User: The target is the addiction module toxin RelE from Actinomycetes.

Target sequence: MPYIIEIMDGERYTIEIEPEVCLWLENIPAHHYVIAEQKVDRLAENATTLGEPYTRHLGGRLRELRFHLDGNAQRITYWVAPGRRIVLLPVFRKTRMRETAEVERAHAAQAACEARHVPAAEHAVYSRDIKEELR

Starting minibinder: MPRKVDFSNFTAEEFDREMEYLAGLARSGRFDEFERDAEASARAVLAKGPAPPGTPPYEFFRQLVRLFQEARRLRREAARQ

Predicted structure:
């Protein structure tokens, strides 16, 4: 079951998160988490209008969210699913030698995700309480 | 040296044993060992490619996220003593 971020009031898209991305979010330093969360929130609020350089189409239904963490280029792949949902797929750090394999893995993840469906009410909610970590 | 993990058959029993081992590390306060071994297990599962929802490797990832969250909470609680 993918995780979801708690839905806020308003017309934003629901963010669903594959377990491997939840694990990445749990394991990055708190100050990186704040940045990643802000980028994901911006995507949720502007899903149909947020384009380059913040996002990029990777072919088919696959897209990537682009940002930096302490100067290192990060990519979270995603797709915009029916029902105003954004599903976060594999994350990777961009390097010249590894992009093709990571993009291929993301396409496989998107295809597996599209072949399955789970009502939103059955998703676990992912959150990380960083207040104590930042003190 | 990090523990080497090979989920040759990816059965539910293999994942349950690994989860019990990892939970033991976290709940006994061996947090660095937990993080090292849990990351090794995660990489071993990822190397097999994406797993469909409801399968043992997918559920292992979901359980692992919860265990990392528990371990972080336990580590912070221990540091306050």
């Amino acid at each position: 079951m993918p995780y979801i971020i708690e839905i806020m009031d308003g017309e934003r898209y629901t963010i669903e998160i594959e377990p491997e991305v939840c694990l990445w979010l749990e394991n990055i330093p708190a100050h990186h988490y704040v940045i990643a969360e802000q980028k994901v929130d911006r995507l949720a609020e502007n899903a149909t209008t947020l384009g380059e350089p913040y996002t990029r189409h990777l072919g088919g239904r696959l897209r990537e969210l682009r940002f930096h963490l302490d100067g290192n280029a990060q990519r979270i792949t995603y797709w915009v699913a029916p029902g105003r949902r954004i599903v976060l797929l594999p994350v990777f750090r961009k390097t010249r030698m590894r992009e093709t394999a990571e993009v291929e893995r993301a396409h496989a993840a998107q295809a597996a995700c599209e072949a399955r469906h789970v009502p939103a009410a059955e998703h676990a909610v992912y959150s990380r309480d960083i207040k104590e970590e930042l003190r | 040296m990090p523990r080497k993990v090979d989920f040759s058959n990816f059965t539910a029993e293999e994942f349950d044993r690994e989860m019990e081992y990892l939970a033991g590390l976290a709940r006994s306060g061996r947090f660095d060992e937990f993080e090292r071994d849990a990351e090794a297990s995660a990489r071993a599962v990822l190397a097999k490619g994406p797993a469909p929802p409801g399968t043992p490797p997918y559920e292992f990832f979901r359980q692992l996220v919860r265990l990392f969250q528990e371990a972080r909470r336990l580590r912070r609680e221990a540091a306050r003593q």

All structures and binding effects discussed here are computed predictions, not measurements.

Characterise the binding outcome of E35L with Q69R.

Model: Greatly impaired binding is predicted, so the starting design remains the incumbent. Binder Glu35, in helix 2, has no stable target contact, while Gln69, in helix 3, hydrogen-bonds to target Glu26 and the Ser127 backbone. The variant cannot be placed reliably on the target. Disturbing those bonds is a plausible cause, but this round does not separate the replacements.

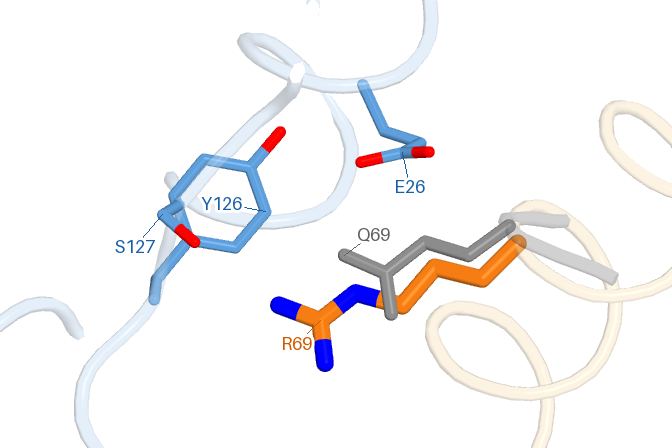
Q69R is shown with the old side chain gray, the new one orange, and target Glu26, Tyr126 and Ser127 blue. Each close-up shows one of several predicted models, with close polar atoms joined by dashes; the text follows the consensus of the predictions, so the two can differ.

User: Does R76A tend to improve or spoil binding?

Model: It is predicted to spoil it badly. Binder Arg76, in helix 3, rests against target Glu132, and with alanine no dependable binding arrangement emerges. A long, positive side chain probably suits this acidic patch.

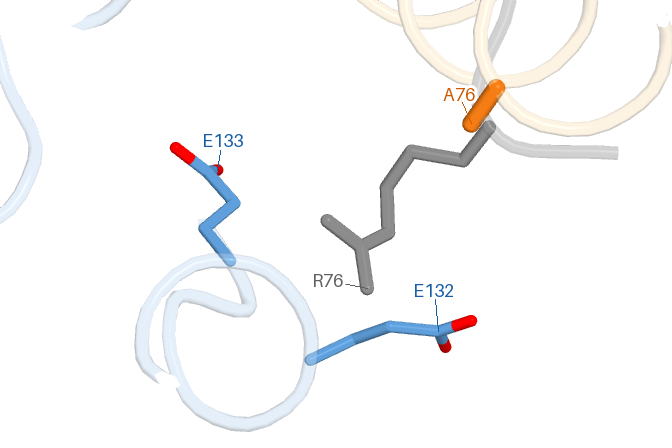
R76A is shown with target Glu132 and Glu133.

User: Is binding lost with V5F and A40E?

Model: No, predicted binding is preserved, though the pair is not kept. Neither binder position, 5 in a loop or 40 in helix 2, steadily touches the target before or after. Some contacts with target Met1 and Glu20 disappear elsewhere, at no evident cost.

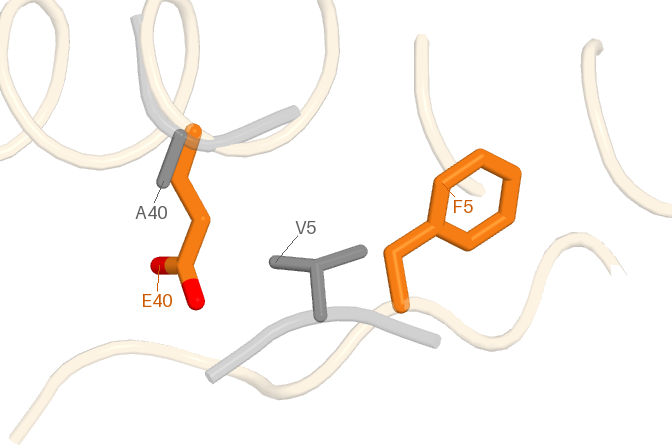
V5F and A40E are shown, with no target residue near enough to draw.

User: Characterise the outcome of E39Q with A42I.

Model: Greatly improved binding is predicted, and this becomes the incumbent. In binder helix 2, Glu39 has no steady partner, whereas Gln39 hydrogen-bonds to target Asn27. Binder Ala42 only grazes target Leu23, whereas the larger Ile42 packs against it. The new bond, the added hydrophobic contact or both may explain the gain.

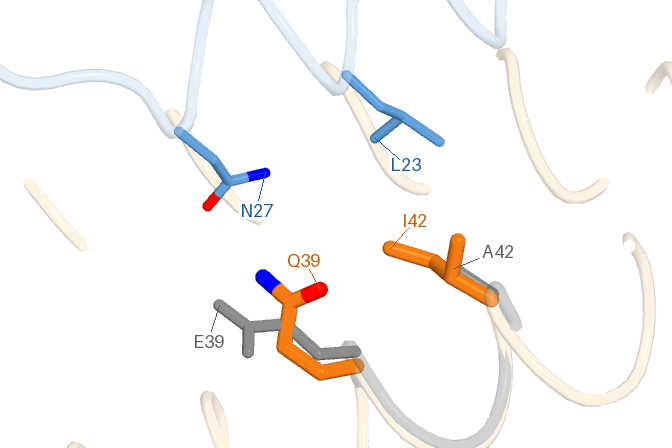
A42I and E39Q are shown with target Leu23 and Asn27.

User: Does Q39H help or harm binding?

Model: It seems to do neither in the predictions, so Gln39 stays. Histidine trades the hydrogen bond to target Asn27 for packing against it, while binder Val65 and Arg66 gain contact with target Tyr3. That particular bond therefore looks replaceable.

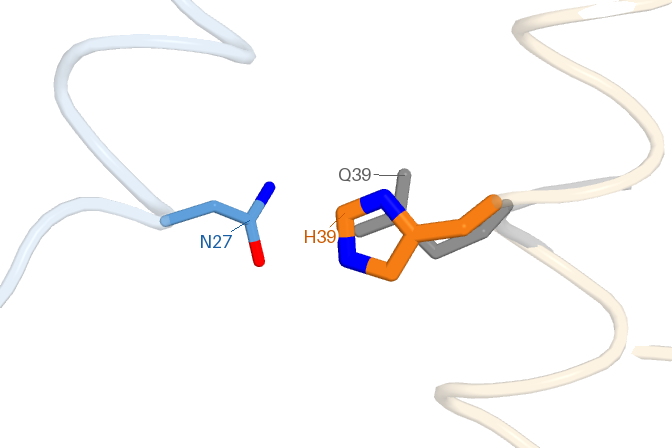
Q39H is shown with target Asn27.

User: Is binding lost with F68R?

Model: Yes, predicted binding declines sharply. Binder Phe68, in helix 3, lies across target Leu23, Glu26 and Asn27, and the arginine variant has no convincing bound structure. Despite the nearby glutamate, a flexible, charged group seems a poor substitute for a ring covering leucine.

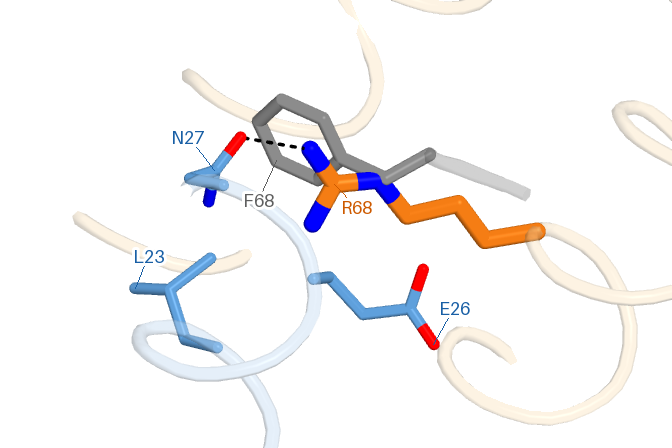
F68R is shown with target Leu23, Glu26 and Asn27.

User: Describe the binding outcome of Y58L with V65I.

Model: Severely impaired binding is expected. In binder helix 3, Tyr58 hydrogen-bonds to target Glu18 and contacts Pro19, while binder Val65 nestles among target Cys22, Leu23 and Tyr126. The variant's placement is too uncertain to reveal new contacts. Leucine lacks tyrosine's hydroxyl and isoleucine may crowd a snug site, so either could be responsible.

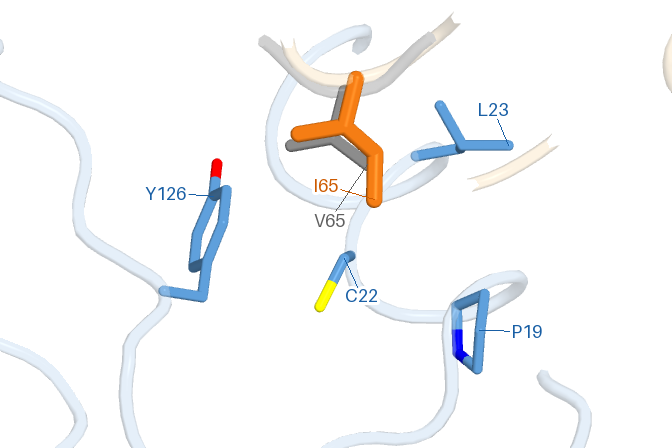
V65I is shown with target Pro19, Cys22, Leu23 and Tyr126.

User: Do V65S and F68H tend to improve or spoil binding?

Model: They are predicted to spoil it severely. Binder Val65 and Phe68 both cover target Leu23, and no reliable complex emerges once they are replaced. Serine and histidine are more polar and probably suit this hydrophobic patch poorly, though their separate effects are unknown.

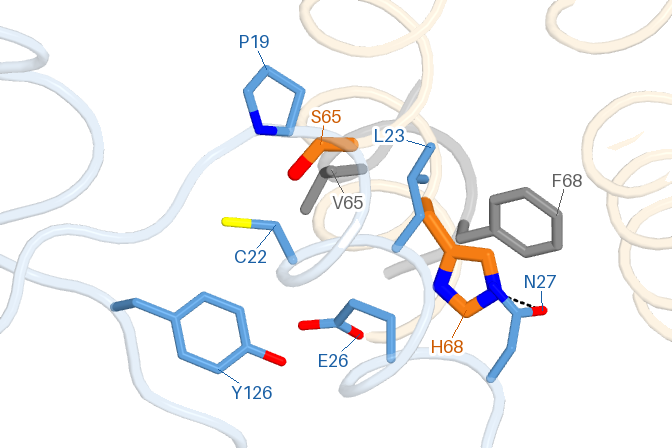
V65S and F68H are shown with target Pro19, Cys22, Leu23, Glu26, Asn27 and Tyr126.

User: Is binding lost with Q39N and Q69H?

Model: Yes, modelled binding falls steeply. Binder Asn39 still hydrogen-bonds to target Asn27. Binder His69 keeps the bonds to target Glu26 and the Ser127 backbone, but leans on Tyr126 instead of Glu26, and binder Arg72 stops packing against target Glu133. These modest shifts do not readily explain so large a loss or show which replacement causes it.

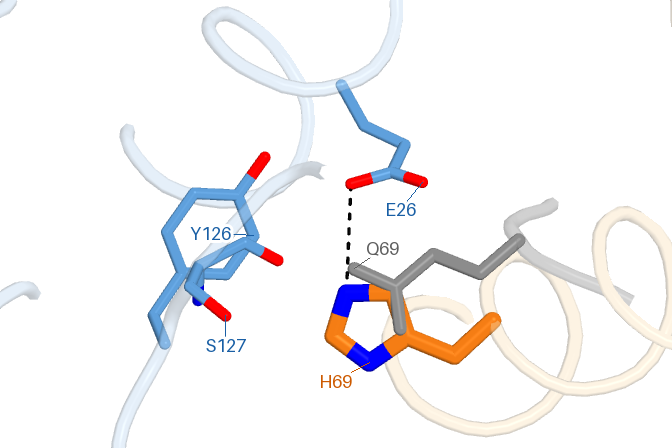
Q69H is shown with target Glu26, Tyr126 and Ser127.

User: Characterise the outcome of Y58A.

Model: Impaired binding is predicted. Alanine gives up tyrosine's hydrogen bond and packing with target Glu18 and only brushes Pro19. Binder Pro53 and Phe61 pick up contacts with those residues, but apparently cannot make up for the missing ring and hydroxyl.

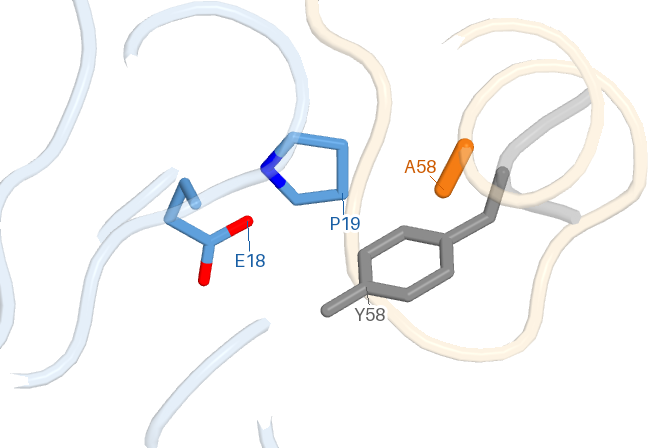
Y58A is shown with target Glu18 and Pro19.

User: Do F61L and Q69R help or harm binding?

Model: They are expected to harm it greatly. In binder helix 3, Phe61 touches target Glu20 and Leu23, whereas leucine retains only Leu23. Binder Arg69 keeps the bond to the target's Ser127 backbone and forms a salt bridge with Glu26 in place of glutamine's hydrogen bond and packing. This round alone cannot assign the loss.

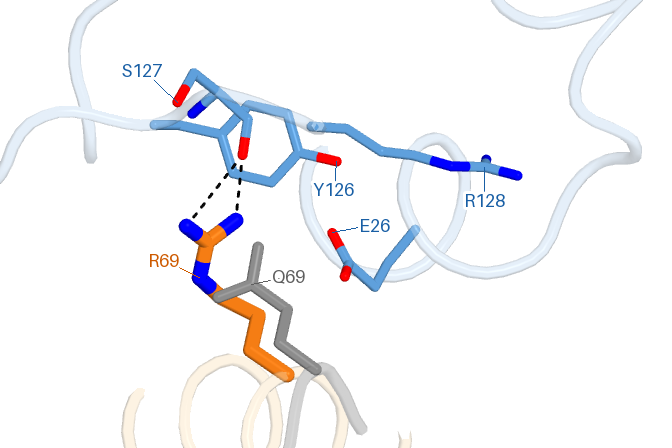
Q69R is shown with target Glu26, Tyr126, Ser127 and Arg128.

User: Is binding lost with Q69E?

Model: Yes, predicted binding drops sharply. Binder Glu69 loses glutamine's bonds to target Glu26 and Ser127 and merely skims Val125, while binder Arg72 loses its bond to the target's Glu26 backbone. Glutamate resembles glutamine in shape, but lacks its hydrogen-bond donor and is probably repelled by Glu26.

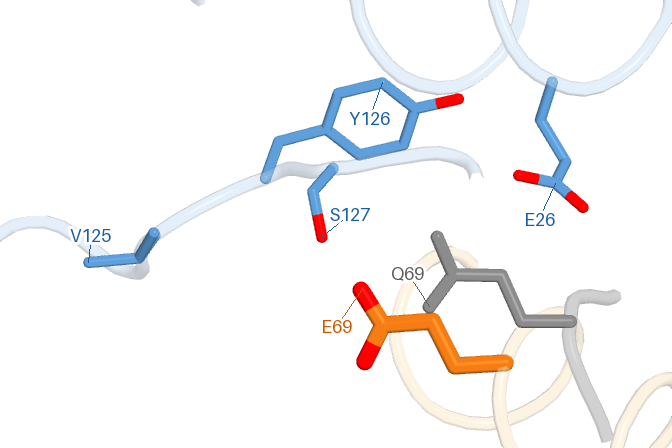
Q69E is shown with target Glu26, Val125, Tyr126 and Ser127.

User: Describe the binding outcome of F61L.

Model: Improved binding is predicted, making this the incumbent. Leucine keeps phenylalanine's contact with target Leu23 and drops the one with Glu20. A smaller hydrophobic side chain may fit more comfortably, though the contacts alone do not explain the gain. This design differs from the much poorer F61L and Q69R variant only at position 69, which ties that loss to arginine.

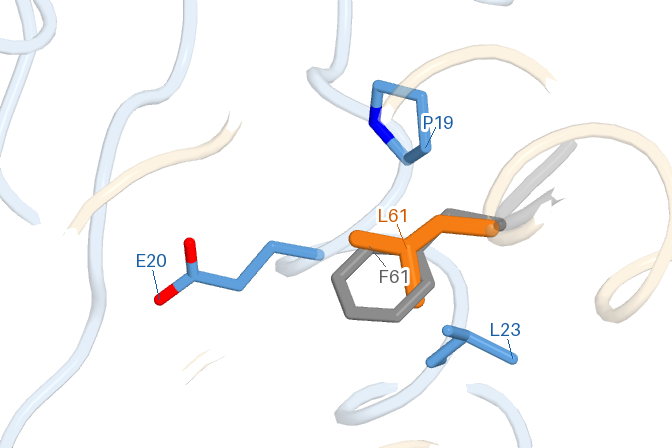
F61L is shown with target Pro19, Glu20 and Leu23.

User: Do R62L and Q69R tend to improve or spoil binding?

Model: They spoil it badly in the predictions. Binder Arg62, in helix 3, hydrogen-bonds to the target's Met1 backbone and lies against Met1, Tyr3 and Pro19, whereas leucine keeps only Pro19. Binder Arg69 again forms a salt bridge with target Glu26. Since Q69R is already unfavourable, the cost of R62L is unclear.

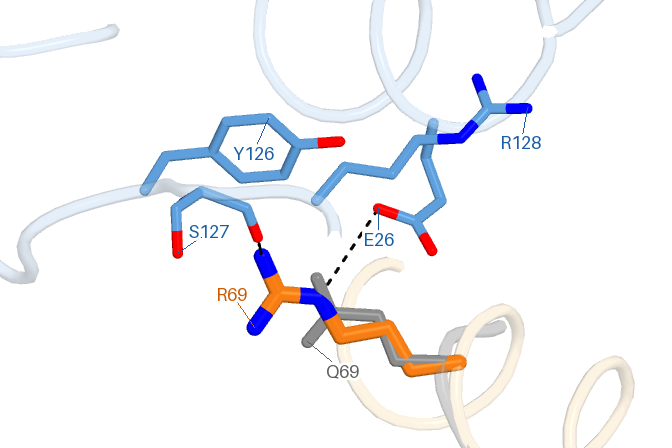
Q69R is shown beside target Glu26, Tyr126, Ser127 and Arg128.

User: Is binding lost with R66A?

Model: No, computed binding is preserved, and the incumbent stands. Binder Arg66, in helix 3, only grazes target Tyr3 and Ala124, and alanine makes no lasting contact. The position seems peripheral.

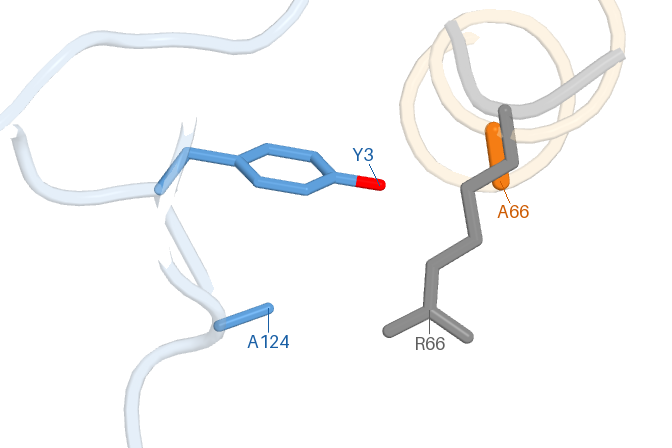
R66A is shown with target Tyr3 and Ala124.

User: Characterise the outcome of G49W with G54Q.

Model: Impaired binding is predicted. These binder loop glycines lightly touch target Arg105 and Arg116, respectively. Their replacements add little: tryptophan brushes target Glu20 and Arg105, and glutamine brushes Val118. Meanwhile, binder Pro50 loses its packing against target Arg105. The loop may need glycine's flexibility at one or both positions.

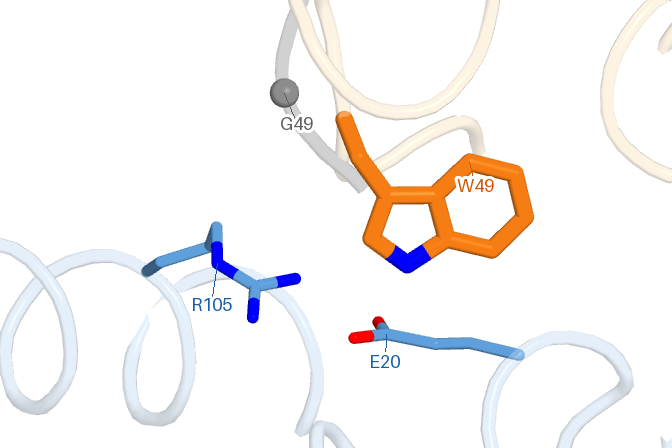
G49W is shown with target Glu20 and Arg105.

User: Does L64F help or harm binding?

Model: It is predicted to harm it greatly. Binder Leu64, in helix 3, sits against target Leu23, and so does phenylalanine, leaving the loss unexplained by contacts. The rigid ring may be too bulky here.

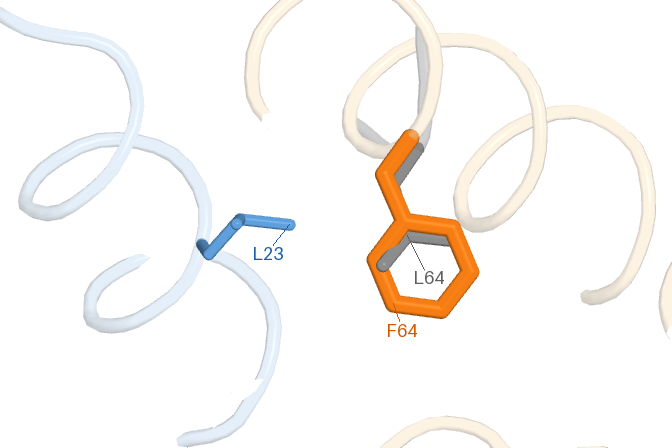
L64F is shown with target Leu23.

User: Which design ranks best overall, and what does this target want from a binder?

Model: The best carries E39Q, A42I and F61L, and is predicted to bind far better than the start, with a confidently modelled interface.

Its sequence is: MPRKVDFSNFTAEEFDREMEYLAGLARSGRFDEFERDAQASIRAVLAKGPAPPGTPPYEFLRQLVRLFQEARRLRREAARQ

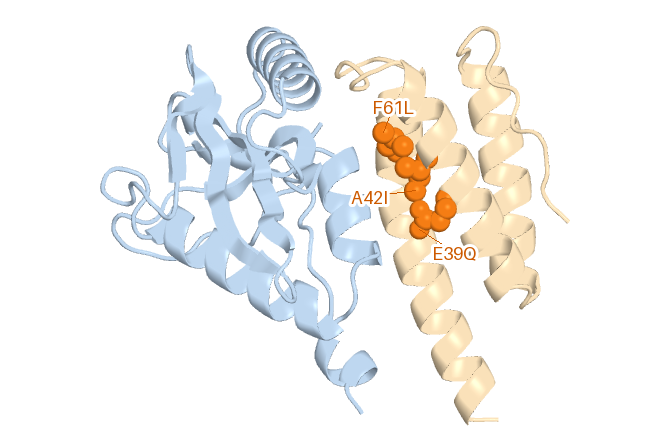
The whole final complex is shown with the target pale blue, the binder pale orange, and side chains that differ from the start as orange spheres.

The predictions favour a closely fitted hydrophobic cluster around target Leu23, made of binder Ile42, Leu61, Leu64, Val65 and Phe68. Leucine is preferred to phenylalanine at 61 and 64, while variants that put polar or charged groups into the cluster fare poorly.

Around it, they favour binder Gln69 for target Glu26 and Ser127, binder Tyr58 for target Glu18 and Pro19, and binder Arg76 for target Glu132. Glutamine or histidine at binder position 39 suits target Asn27. Binder Arg62 and Arg72 also reach the target's N-terminus and its Glu26 and Glu133, respectively, though neither is tested alone.

The predictions argue against arginine or glutamate at binder position 69, alanine at 58 or 76, and enlarging both loop glycines at 49 and 54. They appear to reward fit more than added bulk or an extra salt bridge.